The target, an IclR family transcriptional regulator from Synergistota: MGSLDKAMSILKHLGDPPYEFNLSELASFVDIGKSGAFKILKTLQAHNFVIQDFLTKKYHLSPIMIRLGNVYGRLKGIEEIIRPVLSYISRTLGETTYITVWEGDRAFPAYKNVVRGGCYDAADFIGTSIPLNSGGSAMVLCAYQDGELMRKILSTAELEKRTPFTIMDRECLLEEYGKIRERGYAIEDETFSLGEITLAVPIFAQEGVVIASLGLSAPKHHLPEEKIPEWIHILKKGAEEISISFRFRH

The starting design, a 69-residue minibinder: PSEEELIKMYREQIKKYEEEILELAEKYGLEEDIPIIKKQMEGKARKSSPKDLAGIFKTYLERLKKKFG

The predicted pose of the binder on its target:
């Protein structure tokens, strides 16, 4: 309702295609008049979050977003370690790989290596939390949280049904997290997206402390069941490389 | 067969699988999930080649039959 909420909505909207919008479009997006939207945009410009192209008069995000994004990446300390590992695994296995991080009580896909023609693309969720009851990468993170903390988180979480196979029962989820923790990986079978399978493993900062999960998503028909142990091994090896490099840097 | 003929074949397979998936969902009492299923199938159609999409839908059809059949 307030102008601050509308300003944040505009700022987030500029991150969506086509990444630039004129005044009328932004005013319509937040359902206000042009003069109100103009005042909001002047404030965003004054704080260097938005720039207006003086030829097209369209608004787009400022380069300050690069600095803010880099600070986050440096604070987690893993971006430079991650990219070569994701690229290698994706080239070797032919499927999209991605890293998911835990922040507060939510899971966020943060990095990806997209394979052309992939059926699942975690990029749709970069910077947006994903449901804790679907997606193997989020479920791995949950599996390594404190059990009492996870019960509390799940008691208030909104669980999203994404397919007929999505786990909606909170006790069943807790059981699945226990199984994931015991075996050291997740196999997520069409609970996030029909026809897709996700394999995910934890990335440890140190013994027992998970900082991220390394996931791979593929069309299910690309991954015969007998090959799954081999692919899990490759993912675990990549996660270990990230863990070792992270420890040497920190 | 030509590349155009192969694409046409896969599109016909996709249509057949899609119809059967929705028919089986209704038959198996999954009516409340039909909107979710349609949304998923549409999303995959935008992101997949005809060949890959045909394989995805075939796999889902087989899983429905196995679990509920």
């Amino acid at each position: 309702m307030g102008s601050l909420d509308k300003a944040m909505s505009i700022l987030k909207h500029l991150g969506d295609p086509p990444y630039e919008f004129n005044l009328s479009e932004l005013a319509s997006f937040v359902d206000i008049g042009k003069s109100g939207a103009f005042k909001i945009l002047k404030t965003l410009q004054a704080h260097n979050f938005v720039i207006q192209d003086f030829l097209t008069k369209k608004y787009h995000l400022s380069p300050i977003m690069i600095r803010l994004g880099n600070v986050y990446g440096r604070l987690k300390g893993i971006e430079e370690i991650i990219r070569p590992v994701l690229s290698y695994i994706s080239r070797t296995l032919g499927e999209t790989t991605y890293i998911t991080v835990w922040e507060g009580d939510r899971a966020f896909p943060a990095y990806k290596n997209v394979v052309r023609g992939g059926c699942y693309d975690a990029a749709d969720f970069i910077g947006t939390s994903i449901p804790l009851n679907s997606g193997g990468s989020a479920m791995v993170l949950c599996a390594y949280q404190d059990g009492e903390l996870m019960r509390k988180i799940l008691s208030t979480a909104e669980l999203e049904k994404r397919t007929p196979f999505t786990i909606m029962d909170r006790e069943c989820l807790l059981e699945e997290y226990g199984k994931i923790r015991e075996r050291g990986y997740a196999i997520e079978d069409e609970t996030f997206s029909l026809g897709e399978i996700t394999l995910a493993v934890p990335i440890f900062a140190q013994e027992g402390v998970v900082i991220a999960s390394l996931g791979l998503s593929a069309p299910k028909h690309h991954l015969p069941e007998e090959k799954i142990p081999e692919w899990i091994h490759i993912l675990k090896k990549g996660a270990e490389e990230i863990s070792i490099s992270f420890r040497f840097r920190h | 067969p030509s590349e155009e003929e192969l694409i046409k074949m896969y599109r016909e397979q996709i249509k057949k699988y899609e119809e059967e998936i929705l028919e089986l969902a209704e038959k198996y009492g999954l009516e409340e999930d039909i909107p979710i299923i349609k949304k998923q199938m549409e999303g995959k159609a935008r992101k997949s080649s005809p060949k890959d999409l045909a394989g995805i839908f075939k796999t889902y059809l087989e899983r429905l039959k196995k679990k509920f059949g």

The site consisted mainly of two target stretches, K161 to F165 and D189 to E196, with C119, D124 and K220 also in reach. It offered nonpolar surface at P164, F165 and L194, amid charged side chains and exposed loop backbone, and the binder met it with helices 2 and 3. All structures and effects described here were computed, and none was confirmed by experiment. Each design was made from, and compared with, the best design so far, and substitutions were carried forward only where stated.

Design 1 carried Y60R/R63K in helix 3. Y60 had rested on target F165 and L194, while R63 had touched F165 and formed salt bridges with D189 and E190. The predicted effect was negative. No reliable pose emerged, so the cause was uncertain, though placing a charged arginine against nonpolar surface was a plausible cost.

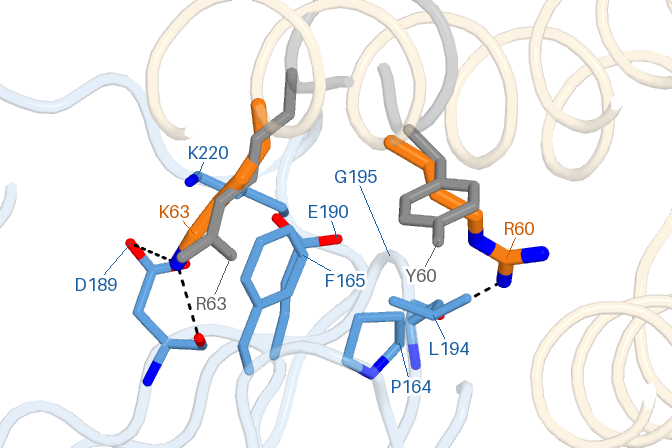
Y60R/R63K near target F165, D189, E190 and L194, with old side chains in gray, new ones in orange and target residues in blue. Throughout, dashed lines are the polar contacts of just the one model drawn; some don't hold up in repeat predictions, and the text doesn't count them.

Design 2 made K47R in helix 2, where the lysine had formed a salt bridge with target D124. Predicted binding was unchanged. The arginine paired with target D121 instead, apparently trading one acidic partner for an equivalent one.

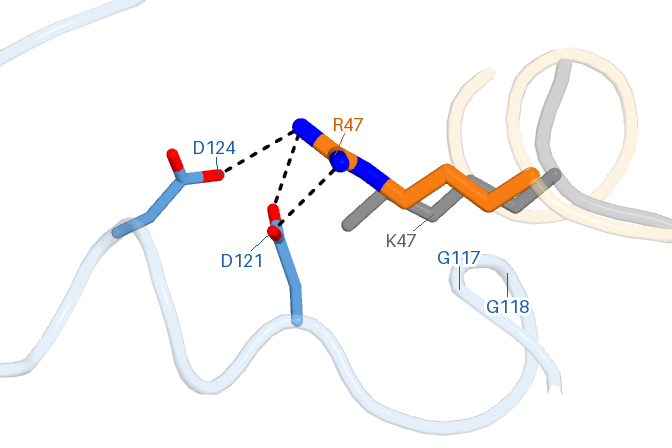
K47R beside target D121 and D124.

Design 3 introduced I56M in helix 3, where the isoleucine had leaned on target C119. Predicted binding was greatly improved, and the substitution was kept. M56 lay against target G195 and P219, and binder D52 gained a hydrogen bond to target H221, although some helix 2 contacts were lost. The longer, unbranched side chain probably reached a surface that isoleucine could not, letting helix 3 settle toward H221.

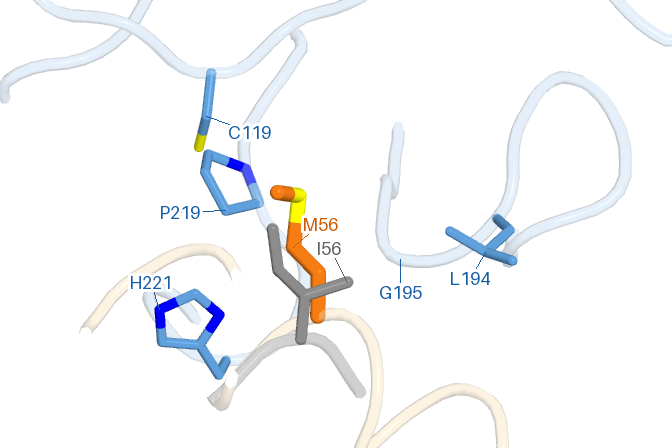
I56M among target C119, G195, P219 and H221.

Design 4 combined L64W/K67T, at helix 3 positions that had both touched target F165. It was predicted to bind more weakly. W64 still met F165, but T67 hardly reached it, and binder M56 lost its contact with target G195. The bulky indole may have shifted the helix, or the short threonine may have left the ring less covered.

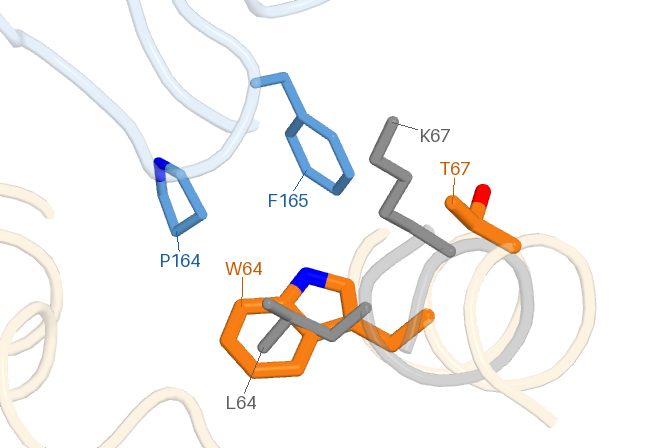
L64W/K67T next to target P164 and F165.

Design 5 changed helix 2 with D33S/Q40Y. D33 had formed a salt bridge with target K161 and touched P164, and Q40 had hydrogen-bonded to the backbone of target R162 and L194. The predicted effect was strongly negative, and the binder could not be placed with confidence. Serine lacks the charge for the salt bridge, and tyrosine cannot reproduce the bonding geometry of an amide, so either could have been responsible.

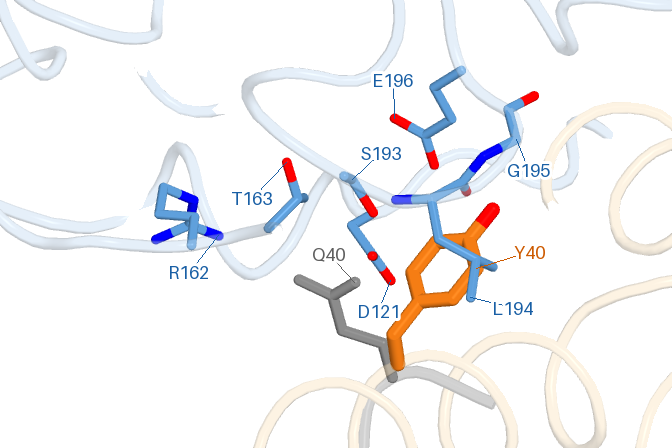
Q40Y, laid onto the earlier design's pose, near target R162, S193 and L194.

Design 6 made I36M in helix 2, where the isoleucine had only grazed target R162. The predicted effect was neutral, and the substitution was not retained. M36 stretched along target R162, T163 and P164, and binder I37 regained P164. The broader contact did not explain the lack of a gain.

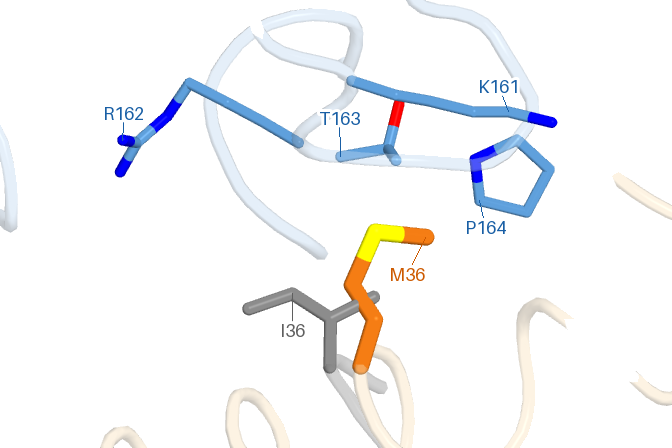
I36M alongside target R162, T163 and P164.

Design 7 carried G55E/M56L. G55 had been at the margin of target H221, and M56 had sat against G195 and P219. The pair was predicted to impair binding severely. With no dependable pose, the reason could only be inferred: branched leucine may have lacked the reach of methionine, although the added glutamate could also have interfered.

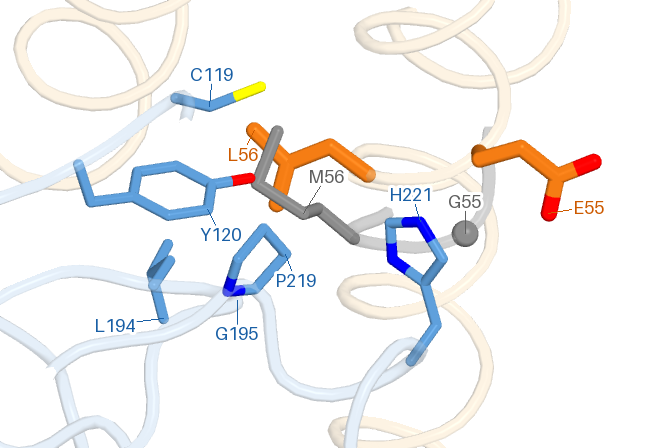
G55E/M56L near target G195, P219 and H221.

Design 8 made the single substitution G55M, at the glycine that had just brushed target H221. Predicted binding was reduced. M55 lay on H221, but binder T59 lost its own contact there, and binder K44 lost a salt bridge with target D121. The new side chain seemed to displace existing interactions more than it added to them.

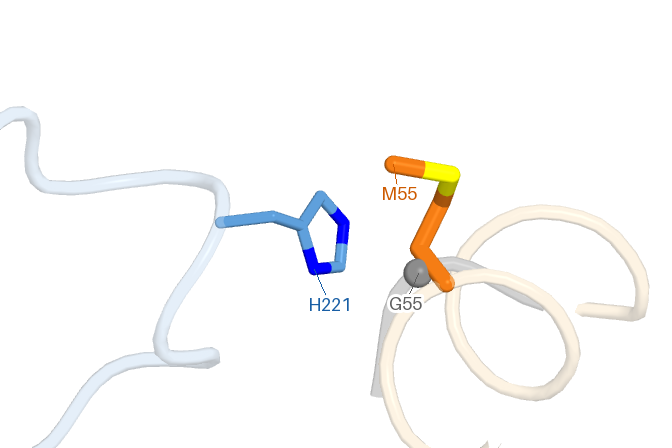
G55M beside target H221.

Design 9 combined Y60F/L61A. Y60 had contacted target F165 and L194, whereas L61 had no consistent contact with the target. The design was predicted to bind more tightly, and both substitutions were carried forward. F60 kept those partners and added P164, binder I36 gained target K161 and T163, and A61 stayed off the interface. Removing the hydroxyl plausibly suited this nonpolar patch, but an indirect contribution from L61A could not be excluded.

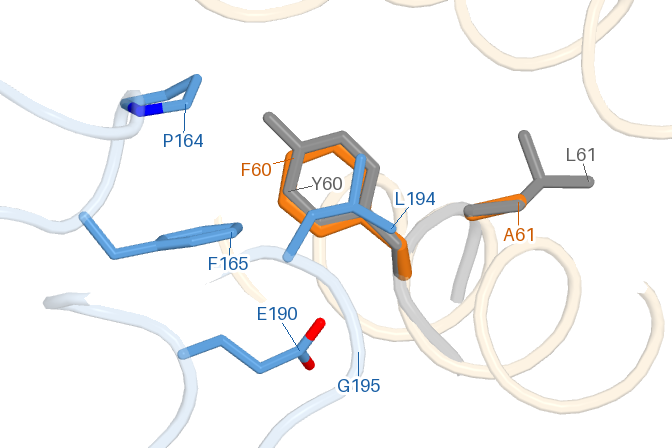
Y60F/L61A with target P164, F165 and L194.

Design 10 introduced D52T/F60L. D52 had hydrogen-bonded to target H221 and H222, and F60 had spanned P164, F165 and L194. Predicted binding was sharply reduced. T52 only skimmed P219 and H221, without the hydrogen bonds, and L60 no longer reached P164. Losing the carboxylate and losing the aromatic ring were both credible causes.

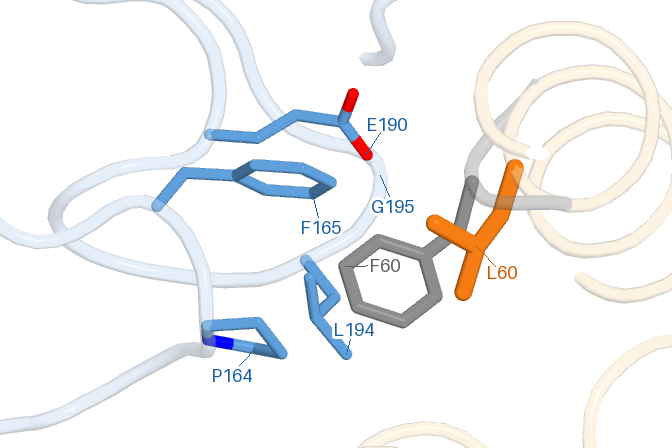
F60L among target P164, F165 and L194.

Design 11 carried G55S/K67L. G55 had made marginal contact with target H221, and K67 had lain against F165. The pair was predicted to weaken binding. S55 touched H221 and L67 kept F165, but binder D52 lost its bond to H222, T59 lost H221 and F68 lost F165. The substitutions may have unsettled their neighbors along helix 3.

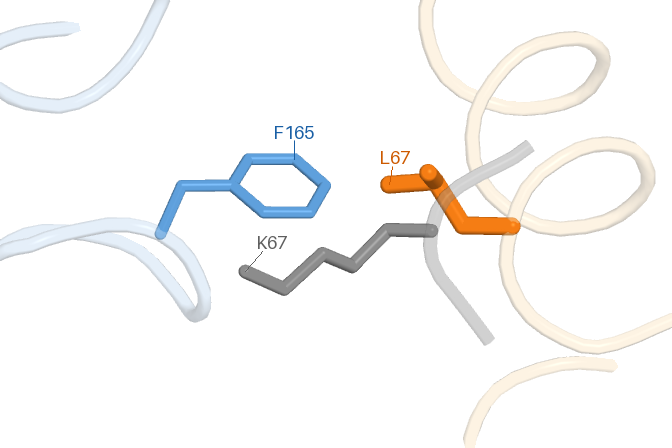
K67L next to target F165.

Design 12 combined D52T/T59W. D52 had bonded to target H221 and H222, while T59 had rested on K220 and H221. The design was predicted to bind much more weakly. W59 kept the same partners, whereas T52 touched P219 and lacked the histidine bonds. Binder L64 and F68 also came away from target F165. A second large drop involving D52T suggested that the aspartate mattered, though that substitution was not tested alone.

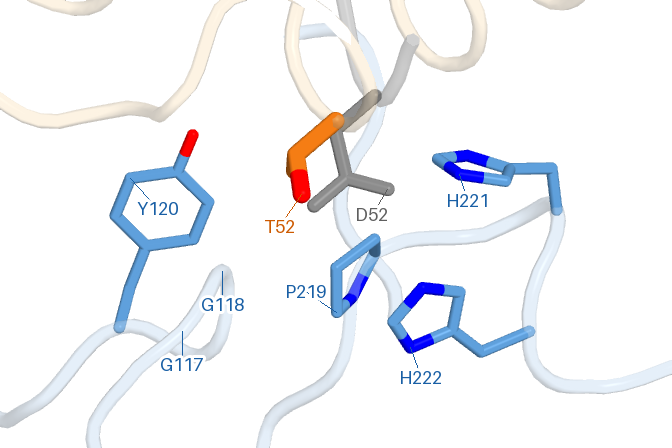
D52T near target P219, H221 and H222.

Design 13 made F60D, replacing the ring that had covered target P164, F165 and L194. The predicted effect was large and negative, and no trustworthy pose was obtained. Aspartate would remove most of the nonpolar contact and put a charge where shedding water is costly, which probably accounted for the result.

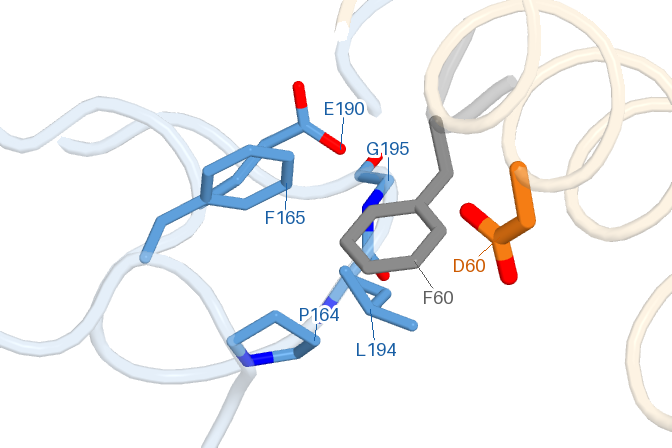
F60D with target P164, F165, E190 and L194.

Design 14 returned to G55M, now alongside Y60F/L61A, with the glycine still scarcely reaching target H221. Predicted binding was unchanged, and glycine stayed. M55 again met H221, while binder T59 lost K220 and H221 and D52 lost its bond to H222. As in design 8, methionine appeared to compete with its neighbors, though here the exchange came out about even.

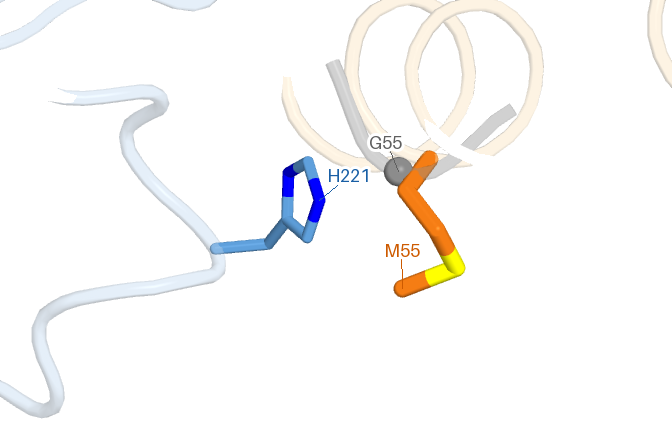
G55M shown with target H221.

Design 15 carried Q40I/G55S. Q40 had hydrogen-bonded to target S193 and to the backbone of R162, F192 and L194, while G55 had lain at the edge of H221. Predicted binding was greatly reduced, and the binder's placement became uncertain. An isoleucine side chain cannot form hydrogen bonds, so loss of the bridge between the target loops was a likely reason. This agreed with design 5, although both designs included another substitution.

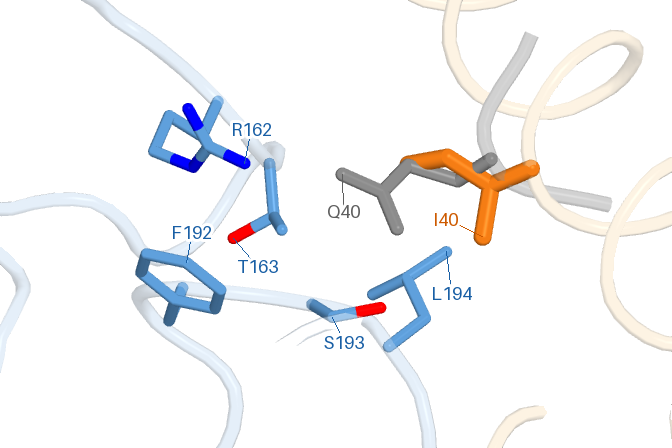
Q40I among target R162, F192, S193 and L194.

Design 16 combined I36M/G43E in helix 2. I36 had by now been touching target K161, R162 and T163, and G43 had no regular partner on the target. The predicted effect was positive, and this became the best design so far. M36 extended its contact to P164, binder F68 also gained P164, and K47 paired with target D124. E43 made no lasting target contact, but glutamate favors a helix more than glycine does. Because I36M alone had been neutral earlier, the gain could have come from a steadier helix, the changed background or the two substitutions together.

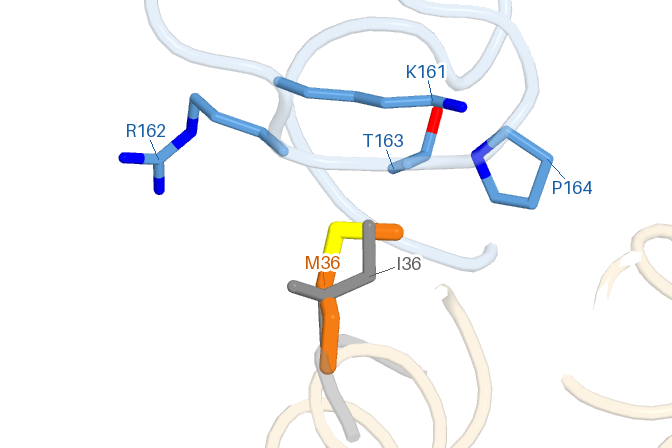
I36M along target K161, R162, T163 and P164.

Design 17 introduced K44S/G55Q. K44 had hydrogen-bonded to target S193, touched L194 and formed a salt bridge with E196, while G55 had only grazed H221. The pair was predicted to impair binding. S44 retained just a glancing contact with L194, and binder Q40 lost its bonds to the backbone of R162 and L194. Q55 met H221 and new salt bridges formed elsewhere, but these apparently did not offset the losses around the shortened side chain.

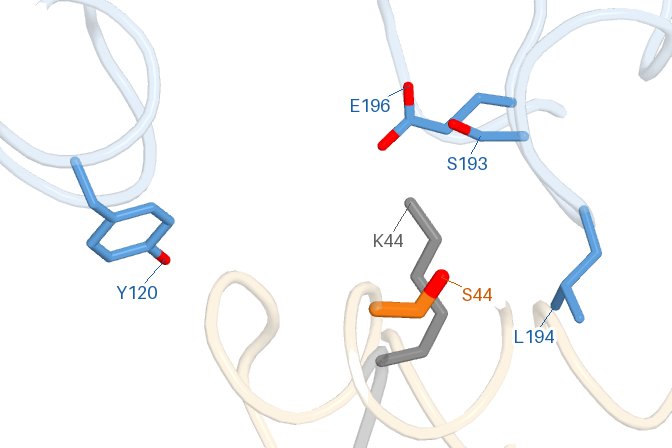
K44S near target S193, L194 and E196.

Design 18 made R63K alone. R63 had touched target F165, D189 and E190, with a salt bridge and a backbone hydrogen bond to D189, and had sat near the like-charged K220. The substitution was predicted to strengthen binding and was kept. K63 preserved the packing and the salt bridge, lost the backbone bond and remained near K220, so the contacts did not explain the gain. The result pointed to Y60R as the likelier liability in design 1, although the background differed.

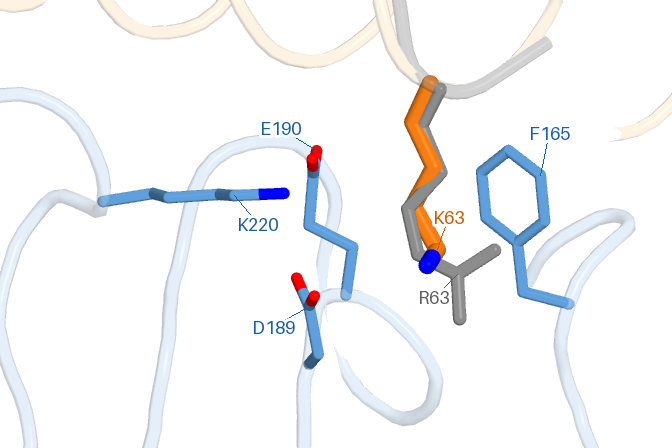
R63K among target F165, D189, E190 and K220.

Design 18 was the best overall. It carried I36M/G43E/I56M/Y60F/L61A/R63K, had a confidently modelled interface and was predicted to bind far more tightly than the starting design.

The final sequence: PSEEELIKMYREQIKKYEEEILELAEKYGLEEDIPMIKKQMEEKARKSSPKDLAGMFKTFAEKLKKKFG

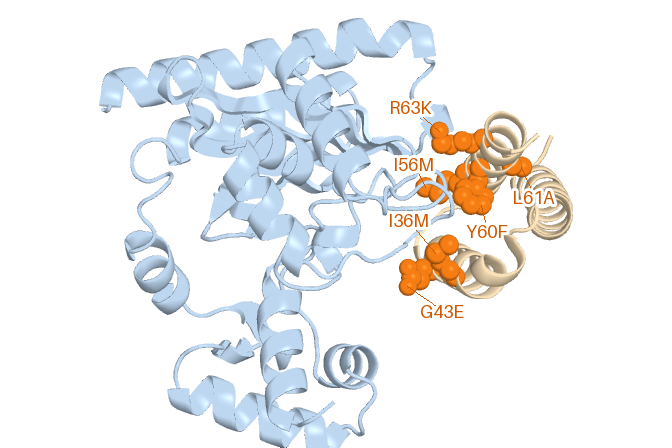
The whole final complex, with the target in pale blue, the binder in pale orange and side chains that differ from the start as orange spheres.

Taken together, the predictions favored a binder that covered target P164, F165 and L194 with nonpolar side chains. Phenylalanine at binder position 60 spanned this patch, supported by M36, I37, F57, L64, F68 and the long chain of K67. Flexible, unbranched methionine at position 56, against target G195 and P219, gave the largest predicted gain from a single substitution.

Around this core, the favored designs kept well-matched polar groups. Binder Q40 bridged the backbone of the two target loops, D52 bonded to target H221 and H222, and binder D33, K44 and K63 paired with target K161, E196 and D189, respectively. Lysine was preferred to arginine at position 63, while either served at 47. Binder E43 and A61 lay off the interface, and their separate contributions remained unknown.

The predictions argued most directly against aspartate at position 60, and designs with arginine or leucine there also fared worse. Designs that replaced Q40, K44, D52, M56 or K67 were disfavored too, although each carried a second substitution. Position 55 was best left as glycine: no design with a side chain there improved predicted binding, and wherever a firmer contact with target H221 was modelled, other contacts were lost.